The surface that the binder covers is a mostly greasy one, built from helices, strands and the loops between them, with aromatic and aliphatic side chains at its center and a few polar and positively charged groups around them. It belongs to a DUF302 domain-containing protein from the Cyanobacteriota/Melainabacteria group. The structures here were all modelled, and every outcome is a computed change in binding, not one measured at the bench.

Target sequence: MRSLARWALALCLTGLPLAAALAQDGIDAGPSLSAPGDVGIISLQSKHAVRITADRLEQGLRDKGLKLFARIDHTAQAEAVKLALRPTQLLIFGDPRSGTLLMHQNQTLGLDLPLKYLVWESTDHKVYISWNNPYYLAQRHGIPANMELLTKLSQNLFQLAKKAAS

The binder was a 78-residue minibinder made of three helices.

Starting binder sequence: DDEEEDEEELERELQKLKAEIEEAAERGDPRTRRRLRLLLYYVQFLLDMQRIGGDDDDFVYEGYERAKAILDYIRRRM

Backbone model:
Amino acid sequence: MRSLARWALALCLTGLPLAAALAQDGIDAGPSLSAPGDVGIISLQSKHAVRITADRLEQGLRDKGLKLFARIDHTAQAEAVKLALRPTQLLIFGDPRSGTLLMHQNQTLGLDLPLKYLVWESTDHKVYISWNNPYYLAQRHGIPANMELLTKLSQNLFQLAKKAAS
Amino acid sequence: DDEEEDEEELERELQKLKAEIEEAAERGDPRTRRRLRLLLYYVQFLLDMQRIGGDDDDFVYEGYERAKAILDYIRRRM
């Protein structure tokens, strides 16, 4: 017991920070590309709870004439197997015409289509809307990144999410 | 101070940042190139948002500052 207390005290007194230990050997603790979720994933904060944000997104999709293929409540699925998950809902949506035209470029894009919004609550109780960056998807599937369709898709996804989040 | 001039300047800075990321990506090892490519996609997204116009300037500017800080950090370790 006394030797354990001496070890704990020595660690506290030396002040070796956990961040410095994790950064050793070329593993950097520098700025994160994805905090919150901005590496291949675009996120913005919502003023509304997860269910209401998802309801507003669903309405916005209907107003734009986009088809909602599925709305998955991951939290309810987790509860069904007796696991806890902060509020998390997935909306799967798209336009089959546009989706088919994109898959003509590369059919493997079908792994990432239809498009998706994830609405989720973080550990600090902030609500986010997240979606895949269309430029990331294009690169992943070897689709030309300079297509006007990608610019339009990027803008439409942001505008719809921003409206739902306001 | 003209709001249109500020928006044009932010777009120029985003284009400059995009070019700097592309240049750095040519020199990095495979892991560093992957990080820079993802950062490039984020900057392109910010350019798309900037070109819409409107009242999203704070979102785009904060994204620009973050992307710039990430690039500076990566370049110091190259």
């Amino acid at each position: 017991m006394r030797s354990l207390a001496r070890w704990a005290l020595a660690l506290c007194l030396t002040g070796l920070p956990l961040a410095a230990a994790l950064a050793q050997d070329g593993i950097d603790a520098g700025p994160s590309l994805s905090a919150p979720g901005d590496v291949g994933i675009i996120s913005l904060q919502s003023k509304h709870a997860v269910r209401i944000t998802a309801d507003r997104l669903e309405q916005g999709l209907r107003d734009k004439g986009l088809k909602l293929f599925a709305r998955i409540d991951h939290t309810a699925q987790a509860e069904a197997v007796k696991l806890a998950l902060r509020p998390t809902q997935l909306l799967i949506f798209g336009d089959p015409r546009s989706g088919t035209l994109l898959m003509h470029q590369n059919q493997t894009l079908g792994l990432d289509l239809p498009l998706k919004y994830l609405v989720w609550e973080s550990t600090d109780h902030k609500v986010y809307i997240s979606w895949n960056n269309p430029y990331y998807l294009a690169q992943r599937h070897g689709i030309p990144a300079n297509m006007e369709l990608l610019t339009k898709l990027s803008q439409n996804l942001f505008q719809l999410a921003k409206k739902a989040a306001s | 101070d003209d709001e249109e001039e500020d928006e044009e300047e932010l777009e120029r800075e985003l284009q400059k940042l995009k070019a700097e990321i592309e240049e750095a990506a040519e020199r990095g090892d495979p892991r560093t190139r992957r990080r820079l490519r993802l950062l490039l996609y984020y900057v392109q997204f910010l350019l798309d948002m900037q070109r819409i116009g409107g009242d999203d300037d704070d979102f785009v500017y904060e994204g620009y500052e973050r992307a710039k800080a990430i690039l500076d950090y990566i370049r110091r370790r190259m």

In this first reference, binder helix 2 supplied most of the contacts. Its Leu38, Tyr41, Tyr42, Gln44, Phe45, Asp48, Met49 and Ile52 ran along a target surface that included Val39, Ile42, Tyr135, Tyr136, Gln155 and Phe158. Asp55, in the loop after that helix, paired with target Lys162, and Phe59 on binder helix 3 covered target Leu44 and Phe158.

The first mutant combined two helix 2 edits, Y41S and D48A, and was computed to be far more favorable than the reference. Tyr41 had lain against target Tyr135, Tyr136 and Gln139, while its backbone hydrogen-bonded to target Asn133. Ser41 kept that backbone bond and the two tyrosines but lost Gln139. Asp48 had hydrogen-bonded to target Tyr135; Ala48 gave that up, and its backbone bonded to target Gln155 instead. Removing a charge from a largely nonpolar area may have helped, but the two edits were not separated. Both were carried forward.

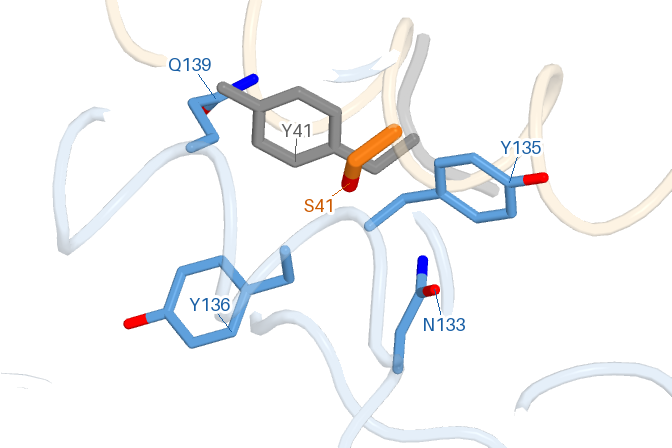
Close-up of Y41S, with the old side chain in gray, the new one in orange and target residues Asn133, Tyr135, Tyr136 and Gln139 in blue. These views use one predicted model apiece and draw its polar contacts as dashes; the text goes by what most predictions agree on, which may be fewer bonds.

Next, A48L on helix 2 was joined with D55E in the following loop. This mutant was computed to be strongly unfavorable, so the reference stayed put. Leu48 gained contact with target Thr151 and Gln155, but Ala48's backbone bond to Gln155 was gone. Glu55 touched target Lys162 only lightly, as Asp55 had. The whole binder also moved, and Ser41, Gln44 and Met49 each lost a target contact. A plausible reading is that leucine was too bulky for position 48, though D55E was not ruled out.

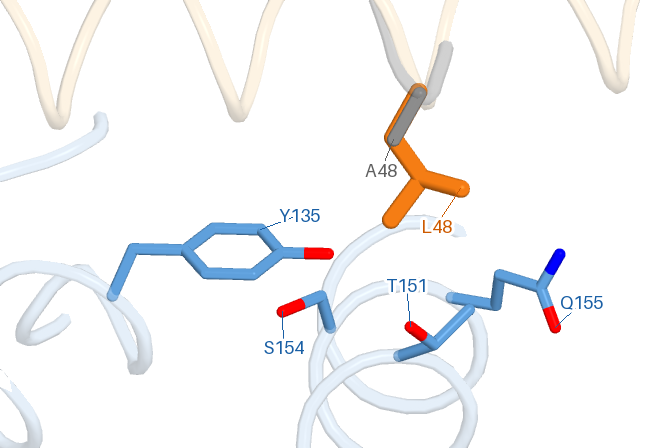
Close-up of A48L, with the old binder laid onto the new pose and target residues Tyr135, Thr151, Ser154 and Gln155 drawn.

The third mutant carried S41Q on helix 2 and F59M on helix 3, and it too was computed to be far less favorable than the reference, which was kept. Gln41 held the backbone bond to target Asn133 and even regained contact with target Gln139. Met59 still touched target Phe158 but lost Leu44, and the pose shifted. Since position 41 lost nothing, the exchange of an aromatic ring for a flexible chain at 59 is the likelier suspect, but the pair was tested only together.

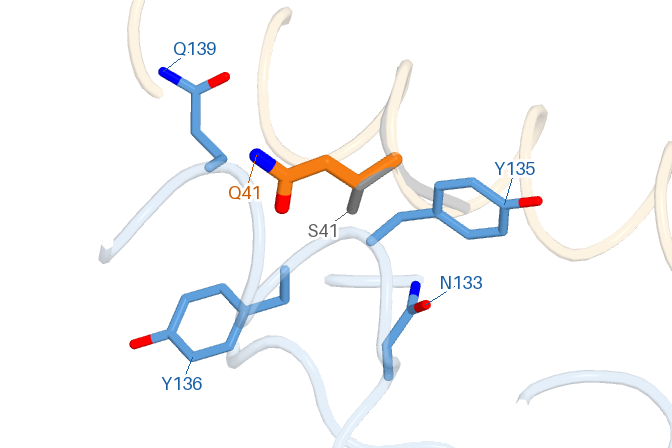
Close-up of S41Q, with the old binder laid onto the new pose and target residues Asn133, Tyr135, Tyr136 and Gln139 drawn.

R66L, on helix 3, was tried alone. It was computed to be strongly unfavorable, and the reference was retained. Arg66 had only grazed target Ala35 and Pro36, and with Leu66 the modelling no longer settled on a reliable placement of the binder. So small a contact does not account for so large a loss, and the cause remained open.

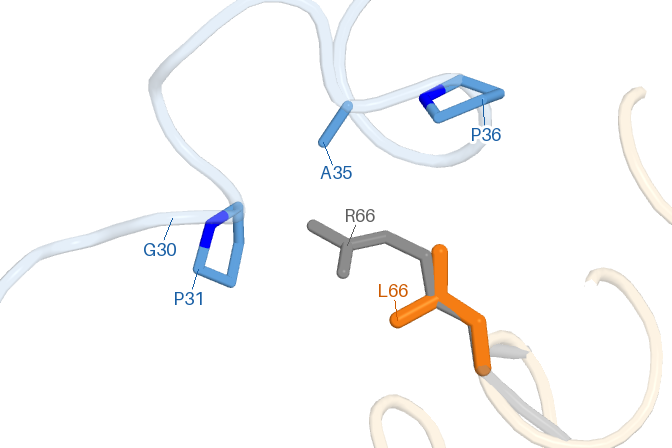
Close-up of R66L, with the variant laid onto the earlier design's pose and target residues Gly30, Pro31, Ala35 and Pro36 drawn.

Another single edit on helix 3, I70K, was computed to be neutral, and the reference did not change. Ile70 had lightly touched target Asp38; Lys70 formed a salt bridge with it. Opposite charges attract, but a salt bridge at a water-exposed edge often adds little, which may be why nothing was gained.

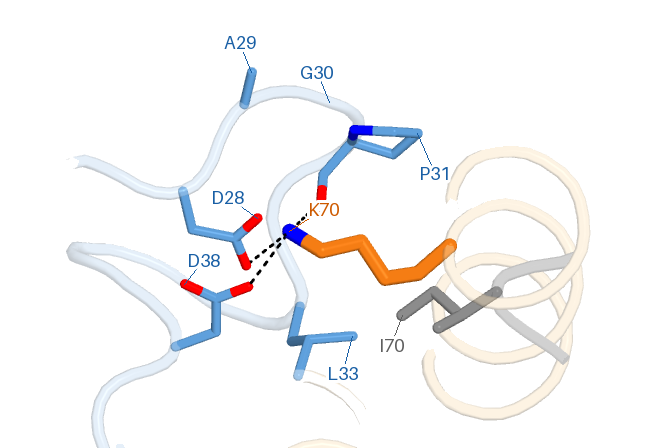
Close-up of I70K, with target residues Asp28, Ala29, Gly30, Pro31, Leu33 and Asp38 drawn.

R37Q and Q44M, both on helix 2, came together in a mutant computed to be about as favorable as the reference, which therefore stood. Gln37 made the same backbone hydrogen bond to target Gln139 that Arg37 had made, so its side chain was not needed for it. Met44 rested on target Tyr135 just as Gln44 had. With these contacts preserved, an unchanged prediction was unsurprising, even though the pose moved somewhat.

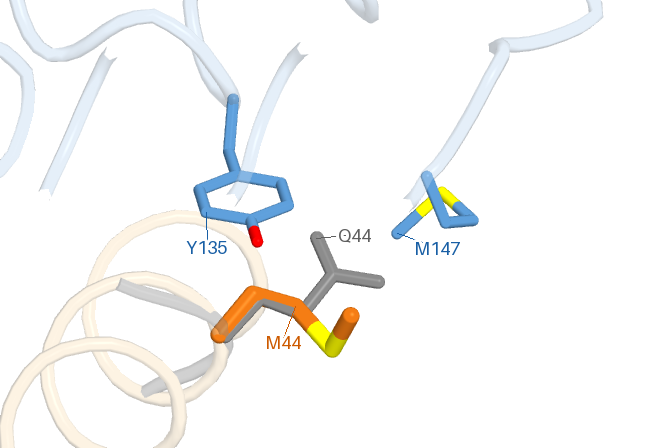
Close-up of Q44M, with the old binder laid onto the new pose and target residues Tyr135 and Met147 drawn.

In the next mutant, helix 2 received A48S and I52K, a combination computed to be unfavorable, and the reference was left as it was. Ser48 kept a hydrogen bond to target Gln155. Ile52 had covered target Gln155 and Gln159, whereas Lys52 merely brushed Gln159. The pose shifted, and Ser41 lost both its backbone bond to target Asn133 and its contact with Tyr136. The long charged chain at 52 may have been the poorer fit, but the data do not separate it from A48S.

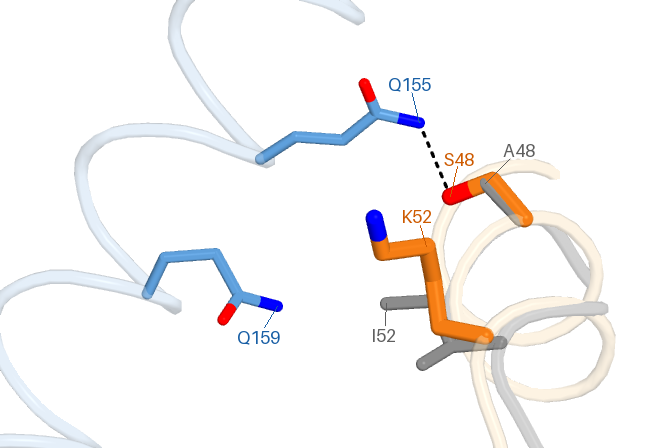
Close-up of A48S and I52K, with the old binder laid onto the new pose and target residues Gln155 and Gln159 drawn.

D56T, a lone edit at the start of helix 3, was computed to be favorable and became part of the reference. Asp56 had touched target Phe158 and formed a salt bridge with target Lys162. Thr56 gave up the salt bridge and kept Phe158. An uncharged side chain probably suited the neighboring aromatic ring better, and that seems to have outweighed the lost ion pair. Elsewhere, Phe45 picked up target Asn133 and Arg51 picked up target Thr151.

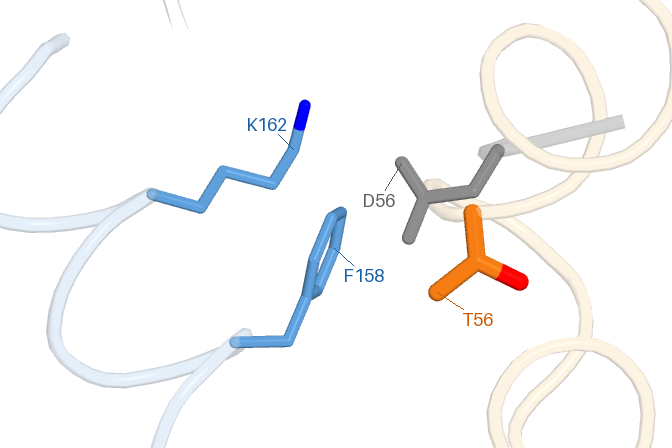
Close-up of D56T, with target residues Phe158 and Lys162 drawn.

Three edits followed at once: Q44L and M49V on helix 2, and F59Y on helix 3. The mutant was computed to be more favorable than the reference and replaced it. Leu44 stayed against target Tyr135. Val49 kept target Phe158 but dropped Ser154 and Gln155. Tyr59 held on to target Leu44 and Phe158, and its side chain added a hydrogen bond to the backbone of target Ser43. That bond, made with the aromatic ring retained, is an attractive explanation, yet the three edits share the credit.

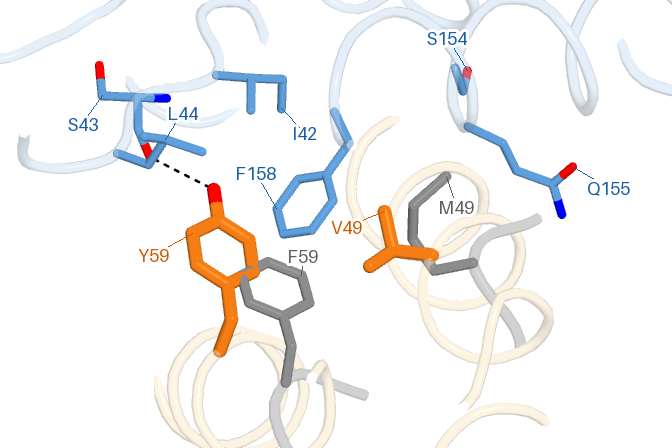
Close-up of F59Y and M49V, with target residues Ile42, Ser43, Leu44, Ser154, Gln155 and Phe158 drawn.

R37Q returned, now with Y61Q on helix 3, and the mutant was computed to be neutral; the reference held. Arg37 by this stage only skimmed target Gln139, and Gln37 did likewise. Tyr61 had lain on target Leu4 and Trp7, while Gln61 made no lasting contact. That aromatic patch seemingly contributed little to the prediction.

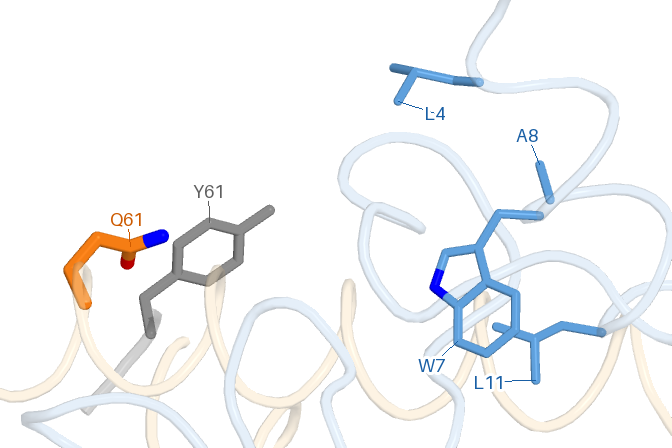
Close-up of Y61Q, with target residues Leu4, Trp7, Ala8 and Leu11 drawn.

R34Q, near the start of helix 2, was also computed to make no real difference, and the reference was unchanged. Arg34 and Gln34 alike had only a faint contact with target Gln139, so losing the charge cost nothing visible.

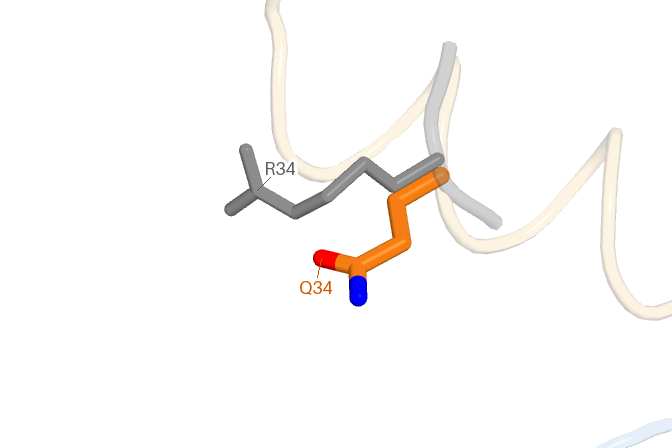
Close-up of R34Q, with no target residue close enough to be drawn.

Helix 2 then took R37Q, L38N and I52G together. The result was computed to be neutral, and the reference remained. Leu38 had covered target Val39 and Tyr136; Asn38 kept Tyr136 and exchanged Val39 for a hydrogen bond to target Gln139. Gly52, lacking a side chain, barely reached target Gln155 and Gln159. The new polar contact may have offset some of the lost greasy ones.

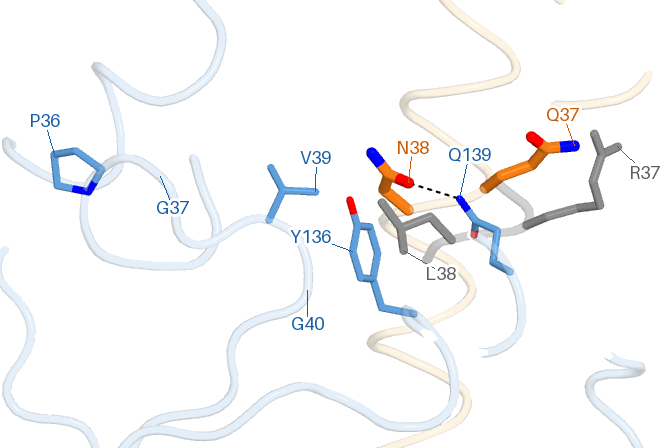
Close-up of L38N and R37Q, with target residues Pro36, Gly37, Val39, Gly40, Tyr136 and Gln139 drawn.

T56V, tested alone on helix 3, was computed to be neither favorable nor unfavorable, so Thr56 stayed. Val56 sat more firmly on target Phe158 than Thr56 did in this reference. The two side chains are similar in size and both uncharged, which fits the flat result.

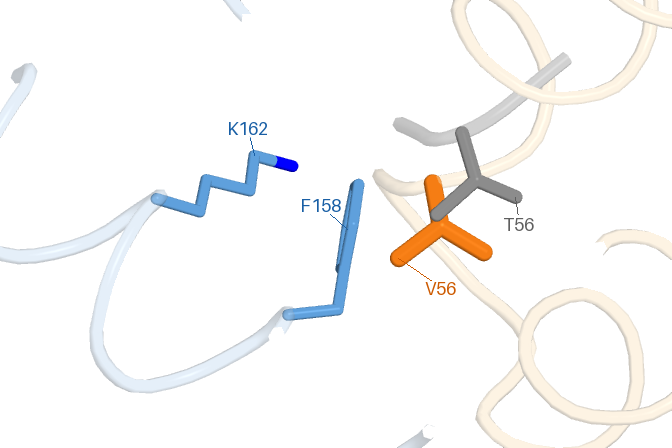
Close-up of T56V, with target residues Phe158 and Lys162 drawn.

D2H on helix 1 was combined with Y64V and A69S on helix 3, and this mutant was computed to be level with the reference, which was kept. Asp2 had formed a salt bridge with target Arg2, and His2 lost it. Position 64 had no steady contact before or after, and Ala69's faint touch on target Leu33 vanished with Ser69. These sites looked peripheral.

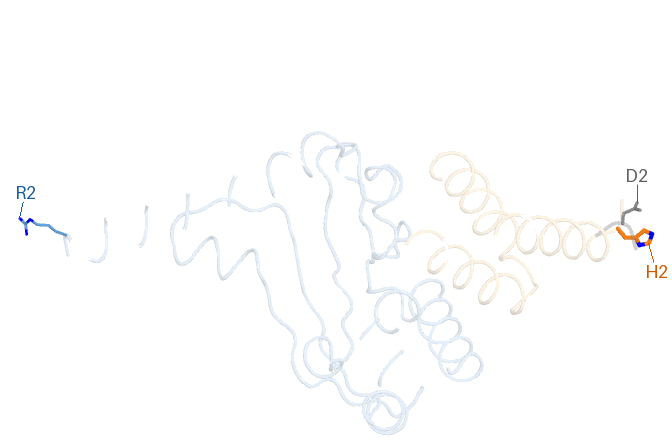
Close-up of D2H, with target residue Arg2 drawn.

L38N and I52G were then tried without the Arg37 edit. The pair was computed to be neutral, and the reference persisted. Asn38 again held target Tyr136 and bonded to target Gln139, and Gly52 again hardly touched the target. The match with the earlier triple mutant suggests that R37Q had mattered little there.

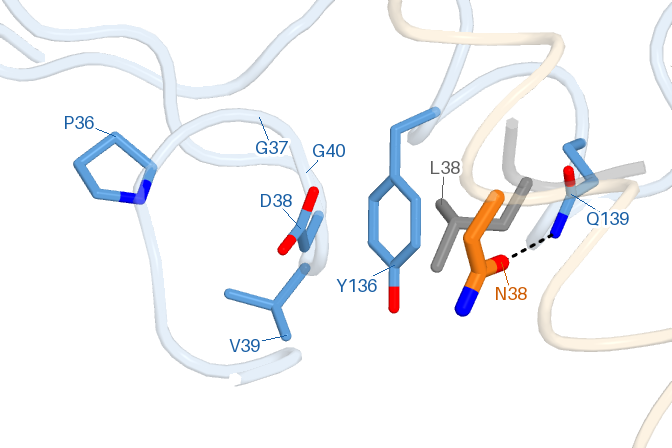
Close-up of L38N, with target residues Pro36, Gly37, Asp38, Val39, Gly40, Tyr136 and Gln139 drawn.

R37K and V49T, both on helix 2, formed a mutant computed to be on a par with the reference, which did not change. Lys37 touched target Gln139 as lightly as Arg37 had. Thr49 stayed on target Phe158, as expected from a side chain so close to valine in size.

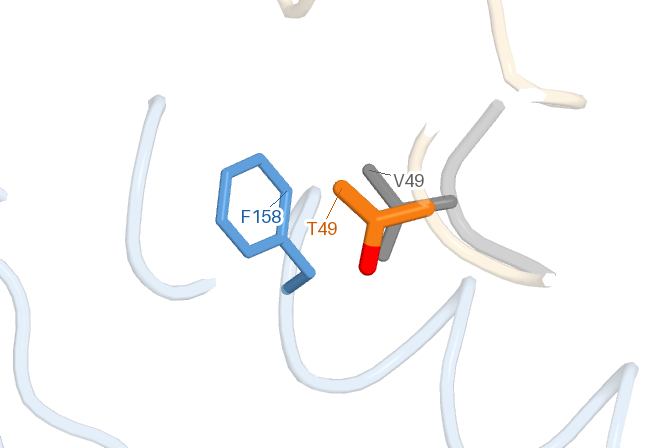
Close-up of V49T, with target residue Phe158 drawn.

The best design overall was therefore the mutant that brought in Q44L, M49V and F59Y, on top of Y41S, D48A and D56T. It was computed to be far more favorable than the starting binder.

Final binder sequence: DDEEEDEEELERELQKLKAEIEEAAERGDPRTRRRLRLLLSYVLFLLAVQRIGGDTDDYVYEGYERAKAILDYIRRRM

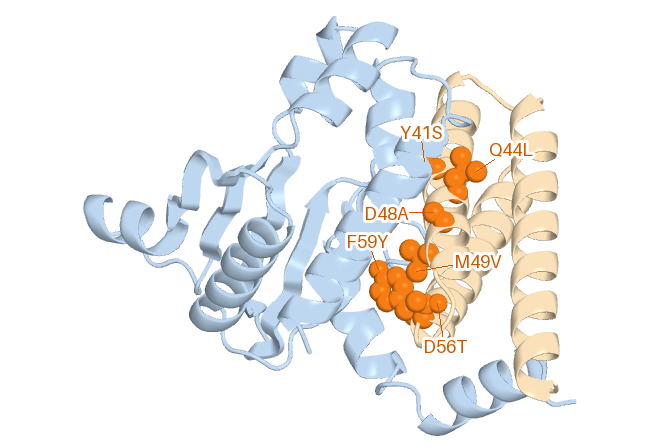
The whole final complex, with the target in pale blue, the binder in pale orange and the side chains that differ from the start shown as orange spheres.

What this target wanted, according to the predictions, was a mostly uncharged helix 2 face, backed by an aromatic residue on helix 3. Binder positions 41, 42, 44, 45, 48 and 49 lined the center of the contact, with 59 beside them. Position 48 favored small alanine; leucine and serine appeared only in mutants that fared worse, each with a partner edit. Position 59 favored an aromatic ring, ideally tyrosine, which could also reach the backbone of target Ser43; methionine there is best avoided, though its test was shared with S41Q. Serine served well at 41. Position 44 accepted glutamine, methionine or leucine against target Tyr135, and 49 accepted valine or threonine against target Phe158.

Position 56 gave the cleanest lesson: threonine was predicted to beat aspartate, and valine matched threonine, so an uncharged side chain was favored near target Phe158. Position 52 tolerated even glycine alongside L38N, but lysine there came with a worse prediction. Arg66 should be left alone, for reasons the contacts do not reveal. Positions 34, 37, 61 and 70 were forgiving, which leaves them free for other design needs.